Biochemist: A tryptophan at the very end of the chain stands out in this otherwise helical site. The target is a YjjI family glycine radical enzyme from Mycolicibacterium, possibly just one domain, and the binder is a nanobody.

Target: MNTNDVAVLPDGNGGYTIQVVRRPGLAHSGERFAEASVHDCLQRLVVLRDAGVAVPKQQINWFADRSAGQAAVLGW

Starting nanobody: EVQLVESGGGLVQPGGSLRLSCAASGYTNSIVRYGWYRQAPGKGREFVAAIVNGGRTYYADSVKGRFTISRDNSKNTVYLQMNSLRAEDTAVYYCAALSTERGLKHYWGQGTQVTVSS

A model of the two together, with the target as the first chain:
């Protein structure tokens, strides 16, 4: 059972690059997503998980936490 | 689906206190964040406070030190303790929940009116 099919790296500008592992049969296999904000990254990770990509719950929770901090500033 | 029901609003004098409650029901296991928002007449909806799964809390600058968000997991209920109320706190207060059950979705209650007036 795969526990993590994504690599998430900060881009230095407040956004993130999300890389899906390359594996036959995996939805979004090998795809890369550039997301400009913590909220957009959270949304991308949830979409990937719903499509069958293994995204750790802890990673989703981490982005949900950080997006709450941005909500205090940005009104989310 | 998640249902949220707010209560505890009312009329209070400046300097007074109120405690708002938000009862959550339905599929609550995928909620990653609860929050309180408010909307005054003629204005946009404004963030007030949030509590995340780990218990960390966040507040708008305008309410820091006066408002406290908390959660009772045994009752699926989120609270907003509002102290030192001011006229500018007058608004409809909405409970919100961010769910990851199916996509990333916000659920909103119907709101509870808070009026701070002499």
């Amino acid at each position: 059972m795969n526990t993590n099919d994504v690599a998430v790296l900060p881009d230095g500008n407040g956004g993130y690059t999300i890389q899906v592992v390359r594996r036959p049969g995996l939805a979004h296999s090998g795809e890369r997503f550039a997301e400009a904000s913590v909220h957009d990254c959270l949304q991308r990770l949830v979409v990937l998980r719903d499509a069958g990509v293994a995204v750790p719950k802890q990673q989703i929770n981490w982005f949900a936490d950080r997006s709450a901090g941005q909500a205090a500033v940005l009104g989310w | 689906e998640v249902q949220l029901v707010e209560s505890g609003g009312g009329l209070v004098q400046p300097g007074g206190s109120l405690r708002l409650s938000c009862a959550a029901s339905g599929y609550t296991n995928s909620i990653v964040r609860y929050g309180w928002y408010r909307q005054a007449p003629g204005k946009g909806r404004e963030f007030v406070a949030a509590i995340v799964n780990g218990g960390r809390t966040y507040y708008a600058d305008s309410v820091k030190g006066r408002f406290t968000i908390s959660r009772d997991n045994s009752k699926n209920t989120v609270y907003l303790q509002m102290n030192s109320l001011r006229a500018e706190d007058t608004a409809v207060y909405y409970c919100a929940a961010l769910s990851t059950e199916r996509g990333l979705k916000h659920y909103w209650g119907q709101g509870t009116q808070v009026t701070v007036s002499s």

Structural biologist: Every structure and binding verdict here comes from calculation, not from the bench. Numbering runs sequentially along each chain, with no antibody scheme. We compare each mutant with the incumbent, the best design so far.

Biochemist: What happens with R56→T in the nanobody's CDR2 and G103→E in CDR3?

Structural biologist: Predicted affinity falls. The incumbent's R56 forms a salt bridge with target D65, and its G103 backbone hydrogen-bonds to target D50. Threonine cannot make that bridge and glutamate might repel D50, but the mutant has no reliable pose to check.

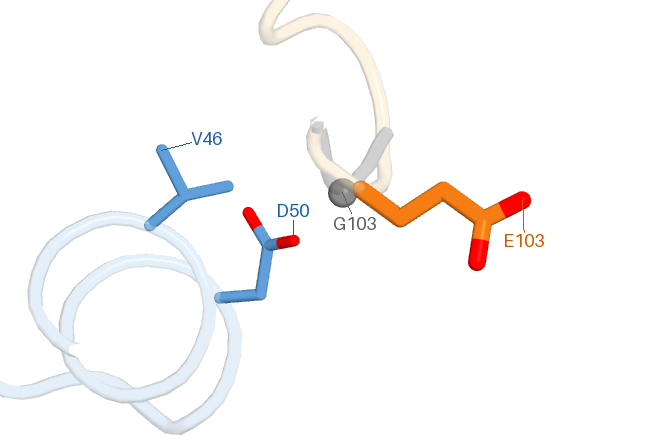
G103→E beside target V46 and D50, with the old side chain gray, the new one orange and target residues blue. In every panel, a dashed line is a polar contact in that particular model; the text counts only contacts that most of the models share.

Biochemist: And A50→P in CDR2 with L98→V in CDR3?

Structural biologist: The predicted effect is negative. Binder A50 only grazes target A68, as L98 does target L42. Proline might distort the backbone, but the mutant's placement is too uncertain to say.

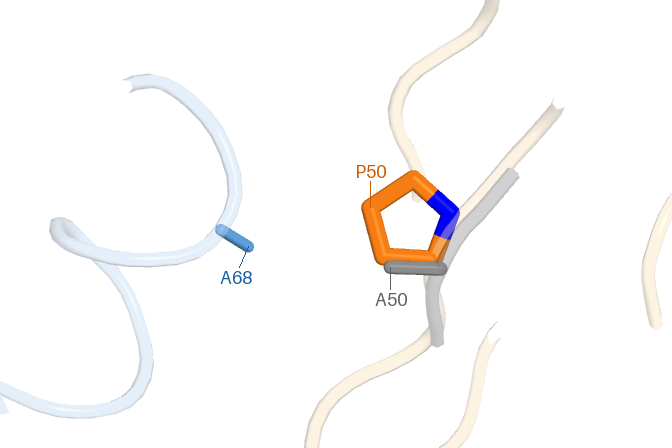
A50→P near target A68.

Biochemist: What about R33→I and G35→I in CDR1?

Structural biologist: Predicted affinity rises, and this becomes the incumbent. R33 hydrogen-bonds to target S67 and rests against A68. I33 trades those bonds for packing against target A64, A68 and the terminal tryptophan, W76. I35 also reaches W76, where glycine has no lasting contact. Greasy side chains plausibly suit that ring and the alanines, though the two changes cannot be credited separately.

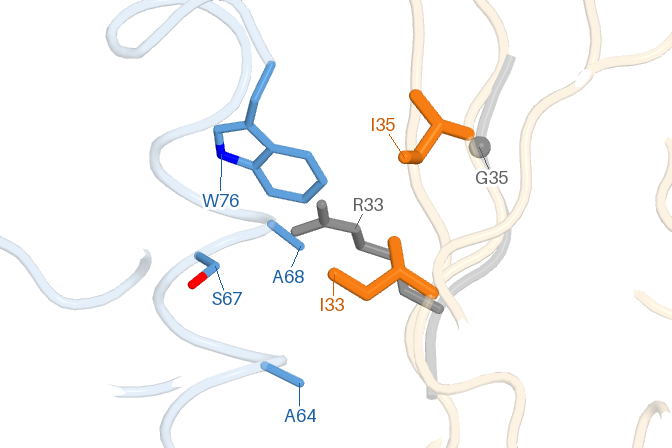
R33→I and G35→I with target A64, S67, A68 and W76.

Biochemist: How does G103→H fare?

Structural biologist: It is a poorer predicted binder. The backbone bond to target D50 survives, and binder T100 even gains a hydrogen bond to target R49. The contacts don't explain the loss; perhaps this loop position prefers glycine's smallness or flexibility.

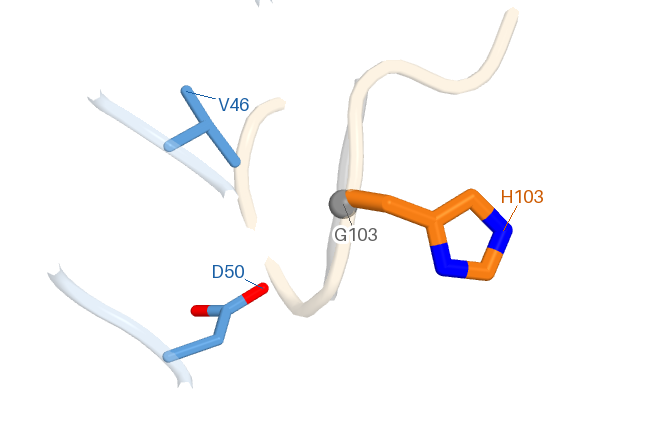
G103→H alongside target V46 and D50.

Biochemist: Suppose we take I35→G with Y58→N in CDR2.

Structural biologist: Predicted affinity falls. Glycine gives up the packing on target W76. Binder Y58 hydrogen-bonds to target D65, both side chain and backbone, and lies over A68 and G69, whereas asparagine merely brushes the latter two. Either loss could matter.

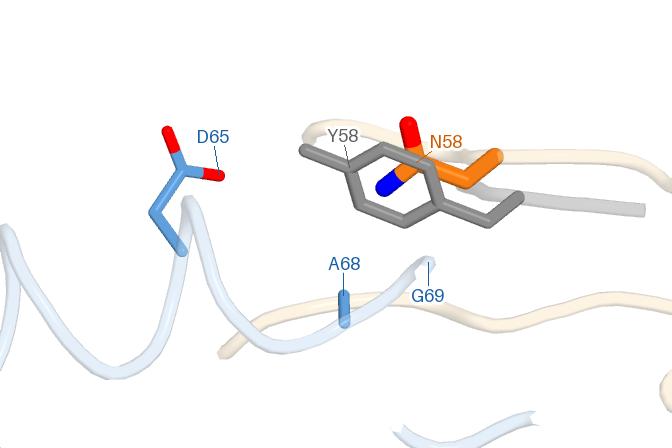
Y58→N with target D65, A68 and G69.

Biochemist: And A50→G alone?

Structural biologist: The effect is predicted to be negative. The light touch on target A68 disappears. Even that methyl group may fill useful space, or steady the binder's backbone.

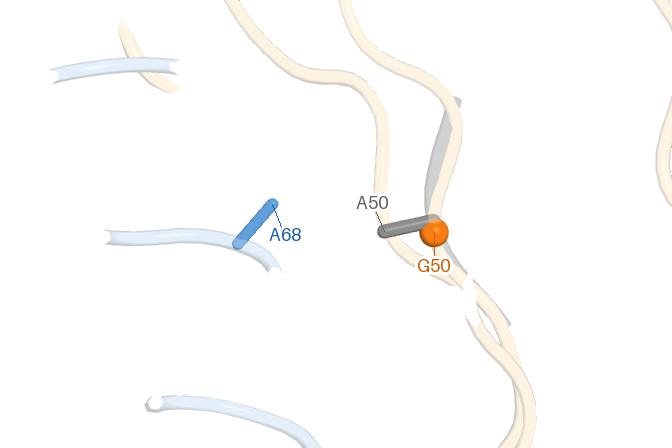
A50→G next to target A68.

Biochemist: What do Y58→T and the CDR3 change T100→L do?

Structural biologist: Predicted affinity falls sharply. Threonine lacks tyrosine's reach toward target D65. Meanwhile, binder T100 sits against target V46 with its backbone bonded to R49, where leucine may be too bulky. With no dependable pose for the mutant, both explanations are guesses.

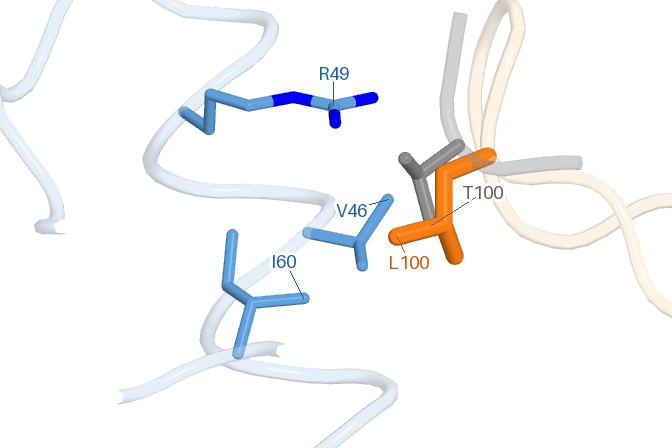
T100→L among target V46, R49 and I60.

Biochemist: And Y58→N paired with G103→L?

Structural biologist: That is a much poorer predicted binder. N58 again loses the bonds to target D65 and hardly meets A68 and G69. L103 keeps its backbone bond to target D50, and binder R56 gains one to the backbone of D65. The lost tyrosine contacts and a less flexible CDR3 may both contribute.

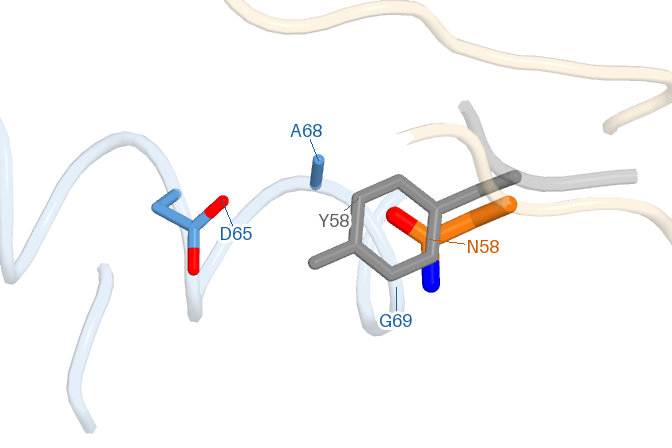
Y58→N beside target D65, A68 and G69.

Biochemist: What of R102→L in CDR3?

Structural biologist: Predicted affinity falls. Both residues only skim target D50, so the contacts offer little explanation. Arginine's positive charge might help near that aspartate even without a salt bridge.

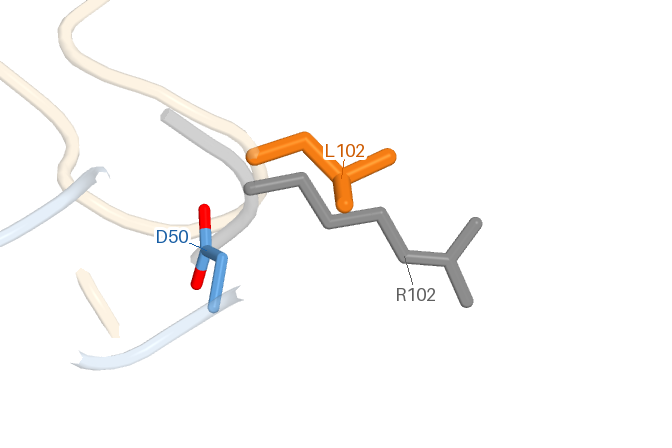
R102→L near target D50.

Biochemist: How about G103→E with L104→V?

Structural biologist: The predicted effect is negative. E103 loses the backbone bond to target D50 and just grazes Q43 and V46. V104 keeps leucine's packing on target L42 and Q43, adding V46 and a backbone bond to Q43. Binder E101 gains a backbone bond to target R49 and R102 settles against D50, but I33 leaves W76. The new contacts apparently fail to repay those lost.

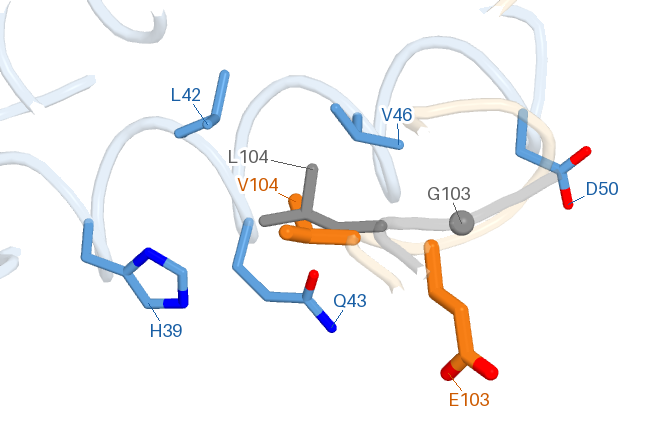
L104→V and G103→E with target H39, L42, Q43, V46 and D50.

Biochemist: And A50→S?

Structural biologist: Serine makes a poorer predicted binder. It hydrogen-bonds to target Q43 instead of grazing A68, but the nanobody docks differently, so this is no simple addition to the old interface. Alanine beats both glycine and serine, suggesting a small nonpolar group suits the position.

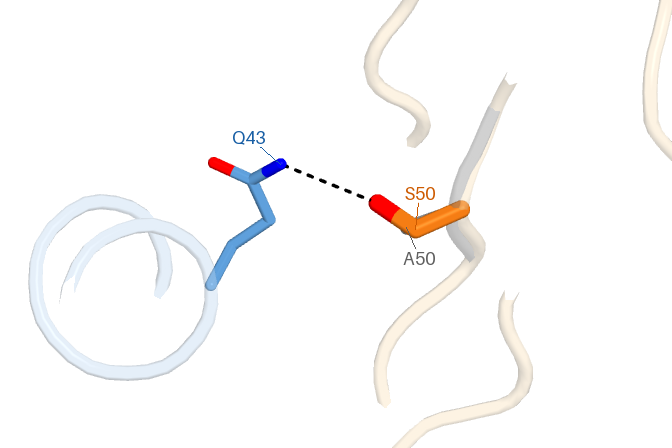
A50→S with target Q43, the old binder laid onto the new pose.

Biochemist: What does H106→K in CDR3 do?

Structural biologist: Predicted affinity rises, giving a new incumbent. Lysine packs against target W76 as histidine does, and adds a hydrogen bond to its backbone. A long, flexible chain with a positive tip plausibly suits an aromatic residue at the C-terminus, though that terminus may not exist in the full enzyme.

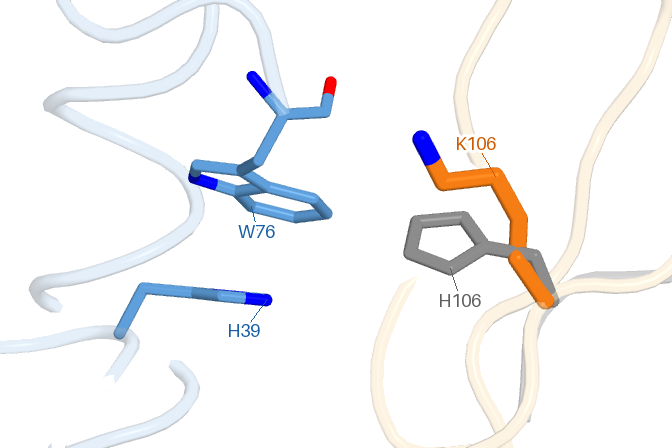
H106→K with target H39 and W76.

Biochemist: And V32→T with I33→R in CDR1?

Structural biologist: The predicted effect is strongly negative. T32 lies against target A64 just as valine does. R33 hydrogen-bonds to target S67 and the backbone of A64 while still contacting A68 and W76, and binder E101 gains a backbone bond to R49. But binder I35 loses W76, framework F47 loses target A71, and the R56 salt bridge to D65 breaks. The more polar pair seems to unsettle its neighbours.

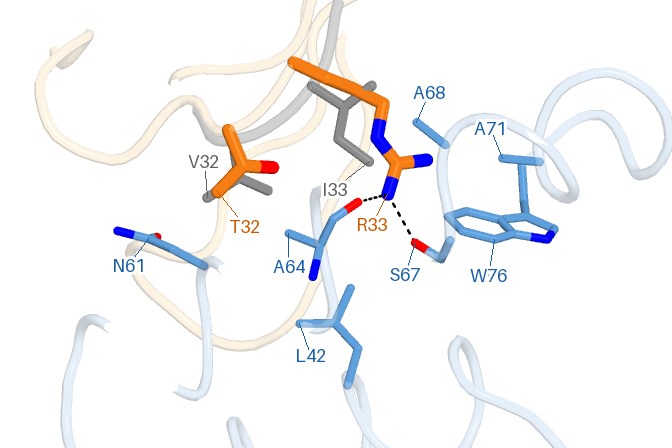
I33→R and V32→T amid target L42, N61, A64, S67, A68, A71 and W76.

Biochemist: What about T100→S with E101→N?

Structural biologist: Predicted affinity falls. S100 retains the packing on target V46 and the backbone bond to R49, while N101, like glutamate, scarcely reaches target R49 and D50. Threonine's extra methyl may fit better, but the contacts show no cause.

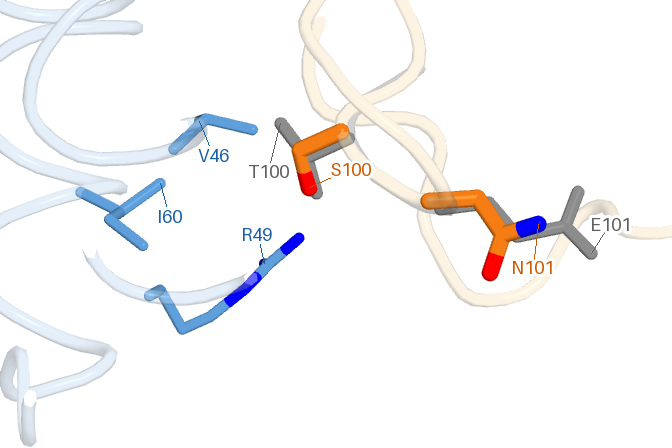
T100→S and E101→N near target V46, R49 and I60.

Biochemist: And T100→L with L104→F?

Structural biologist: This mutant is a far poorer predicted binder. The incumbent's T100 fits against target V46, and its L104 against L42 and Q43. Enlarging both could crowd that helix, although no trustworthy pose emerges to confirm it.

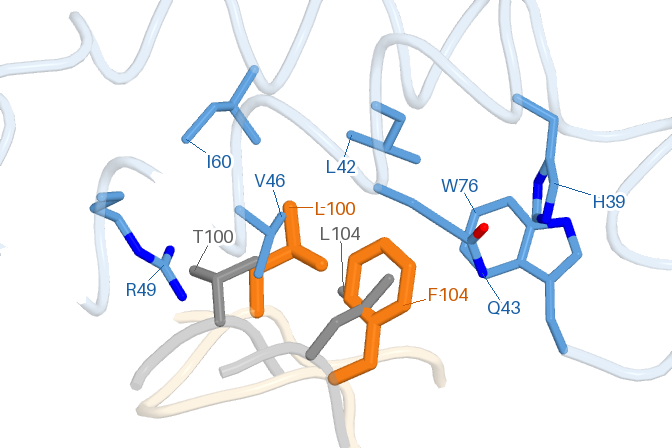
L104→F and T100→L with target H39, L42, Q43, V46, R49, I60 and W76.

Biochemist: How does E101→R fare?

Structural biologist: The predicted effect is positive, so it takes over as incumbent. Arginine and glutamate both make only glancing contact with target R49 and D50. With opposite charges side by side on the target, neither contacts nor simple electrostatics explain the gain.

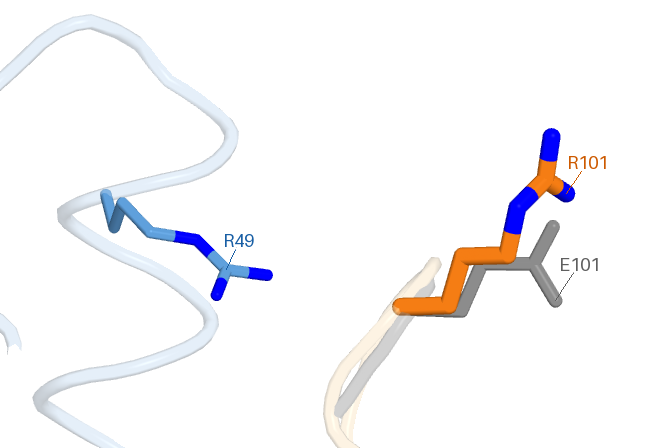
E101→R beside target R49.

Biochemist: What about V52→S with Y58→D in CDR2?

Structural biologist: Predicted affinity rises, and both changes are kept. S52 stays against target D65, as valine does, and adds a hydrogen bond, while binder G54 gains a backbone bond to the same residue. D58 leaves D65 and A68, keeps G69, and hydrogen-bonds to the backbone of target A71 and A72. Binder F47 and A50 now pack against W76.

Gone are the R56 salt bridge and the bonds from binder Y37 and K106 to the backbone of W76. My inference is a division of labour: serine serves D65, while the carboxylate accepts bonds from backbone NH groups. Neither change is seen alone.

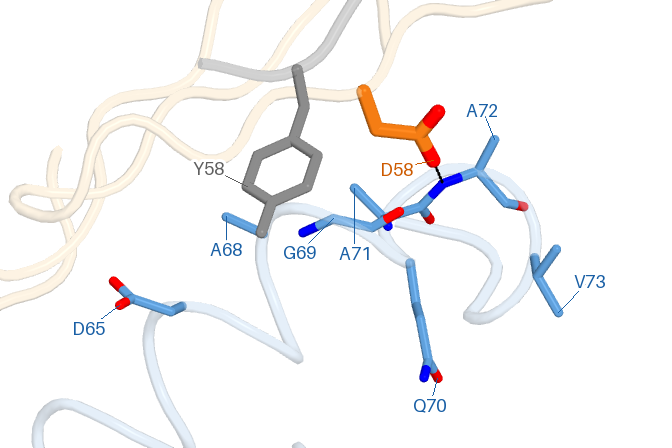
Y58→D with target D65, A68, G69, Q70, A71, A72 and V73.

Biochemist: And G54→V with D58→N?

Structural biologist: The result is a poorer predicted binder. V54 replaces the backbone bond to target D65 with packing. N58 still rests on target G69 but bonds to its backbone instead of those of A71 and A72, and binder F47 and A50 lose W76. The R56 salt bridge and Y37 bond return, and I33 reaches target S67, apparently without compensating. A neutral amide may serve those NH groups less well, but valine could also be responsible.

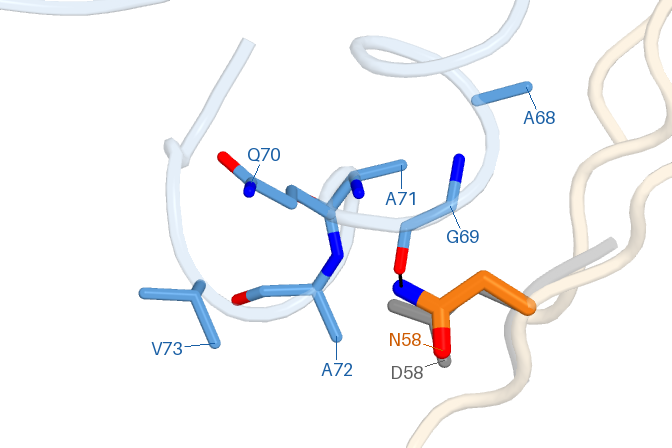
D58→N with target A68, G69, Q70, A71, A72 and V73.

Biochemist: Which design comes out best overall?

Structural biologist: The one carrying R33→I, G35→I, V52→S, Y58→D, E101→R and H106→K. It is a far better predicted binder than the start, with a confidently modelled interface.

Final nanobody: EVQLVESGGGLVQPGGSLRLSCAASGYTNSIVIYIWYRQAPGKGREFVAAISNGGRTDYADSVKGRFTISRDNSKNTVYLQMNSLRAEDTAVYYCAALSTRRGLKKYWGQGTQVTVSS

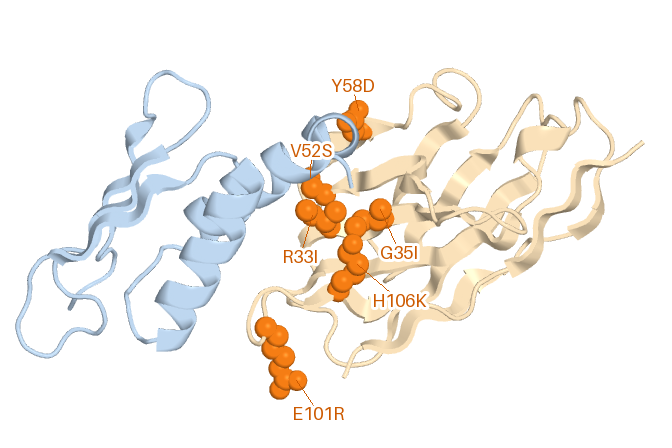
The final complex, with the target pale blue, the binder pale orange and side chains that differ from the start as orange spheres.

Biochemist: So what does this target want from a binder?

Structural biologist: The predictions favor a nonpolar cradle for target W76, built from binder I33, I35, F47, A50 and L98, with V32, I33 and F47 covering nearby alanines. They favor a small hydrogen-bond donor at binder 52 and glycine at 54 for target D65, together with aspartate at 58 for the backbone of A71 and A72.

In CDR3 they favor T100 against target V46 and R49, G103 at D50, and L104 against L42 and Q43. Positive residues at 101, 102 and 106 are preferred too, although none makes a firm contact in the final model.

They discourage making binder 32 and 33 polar together, putting glycine or serine at 50, adding a side chain at 103, and enlarging 100 and 104 together. Asparagine at 58 appears only in poorer predicted binders, though always with another change. And an extra hydrogen bond is no guarantee of higher predicted affinity, especially when packing on W76 is lost.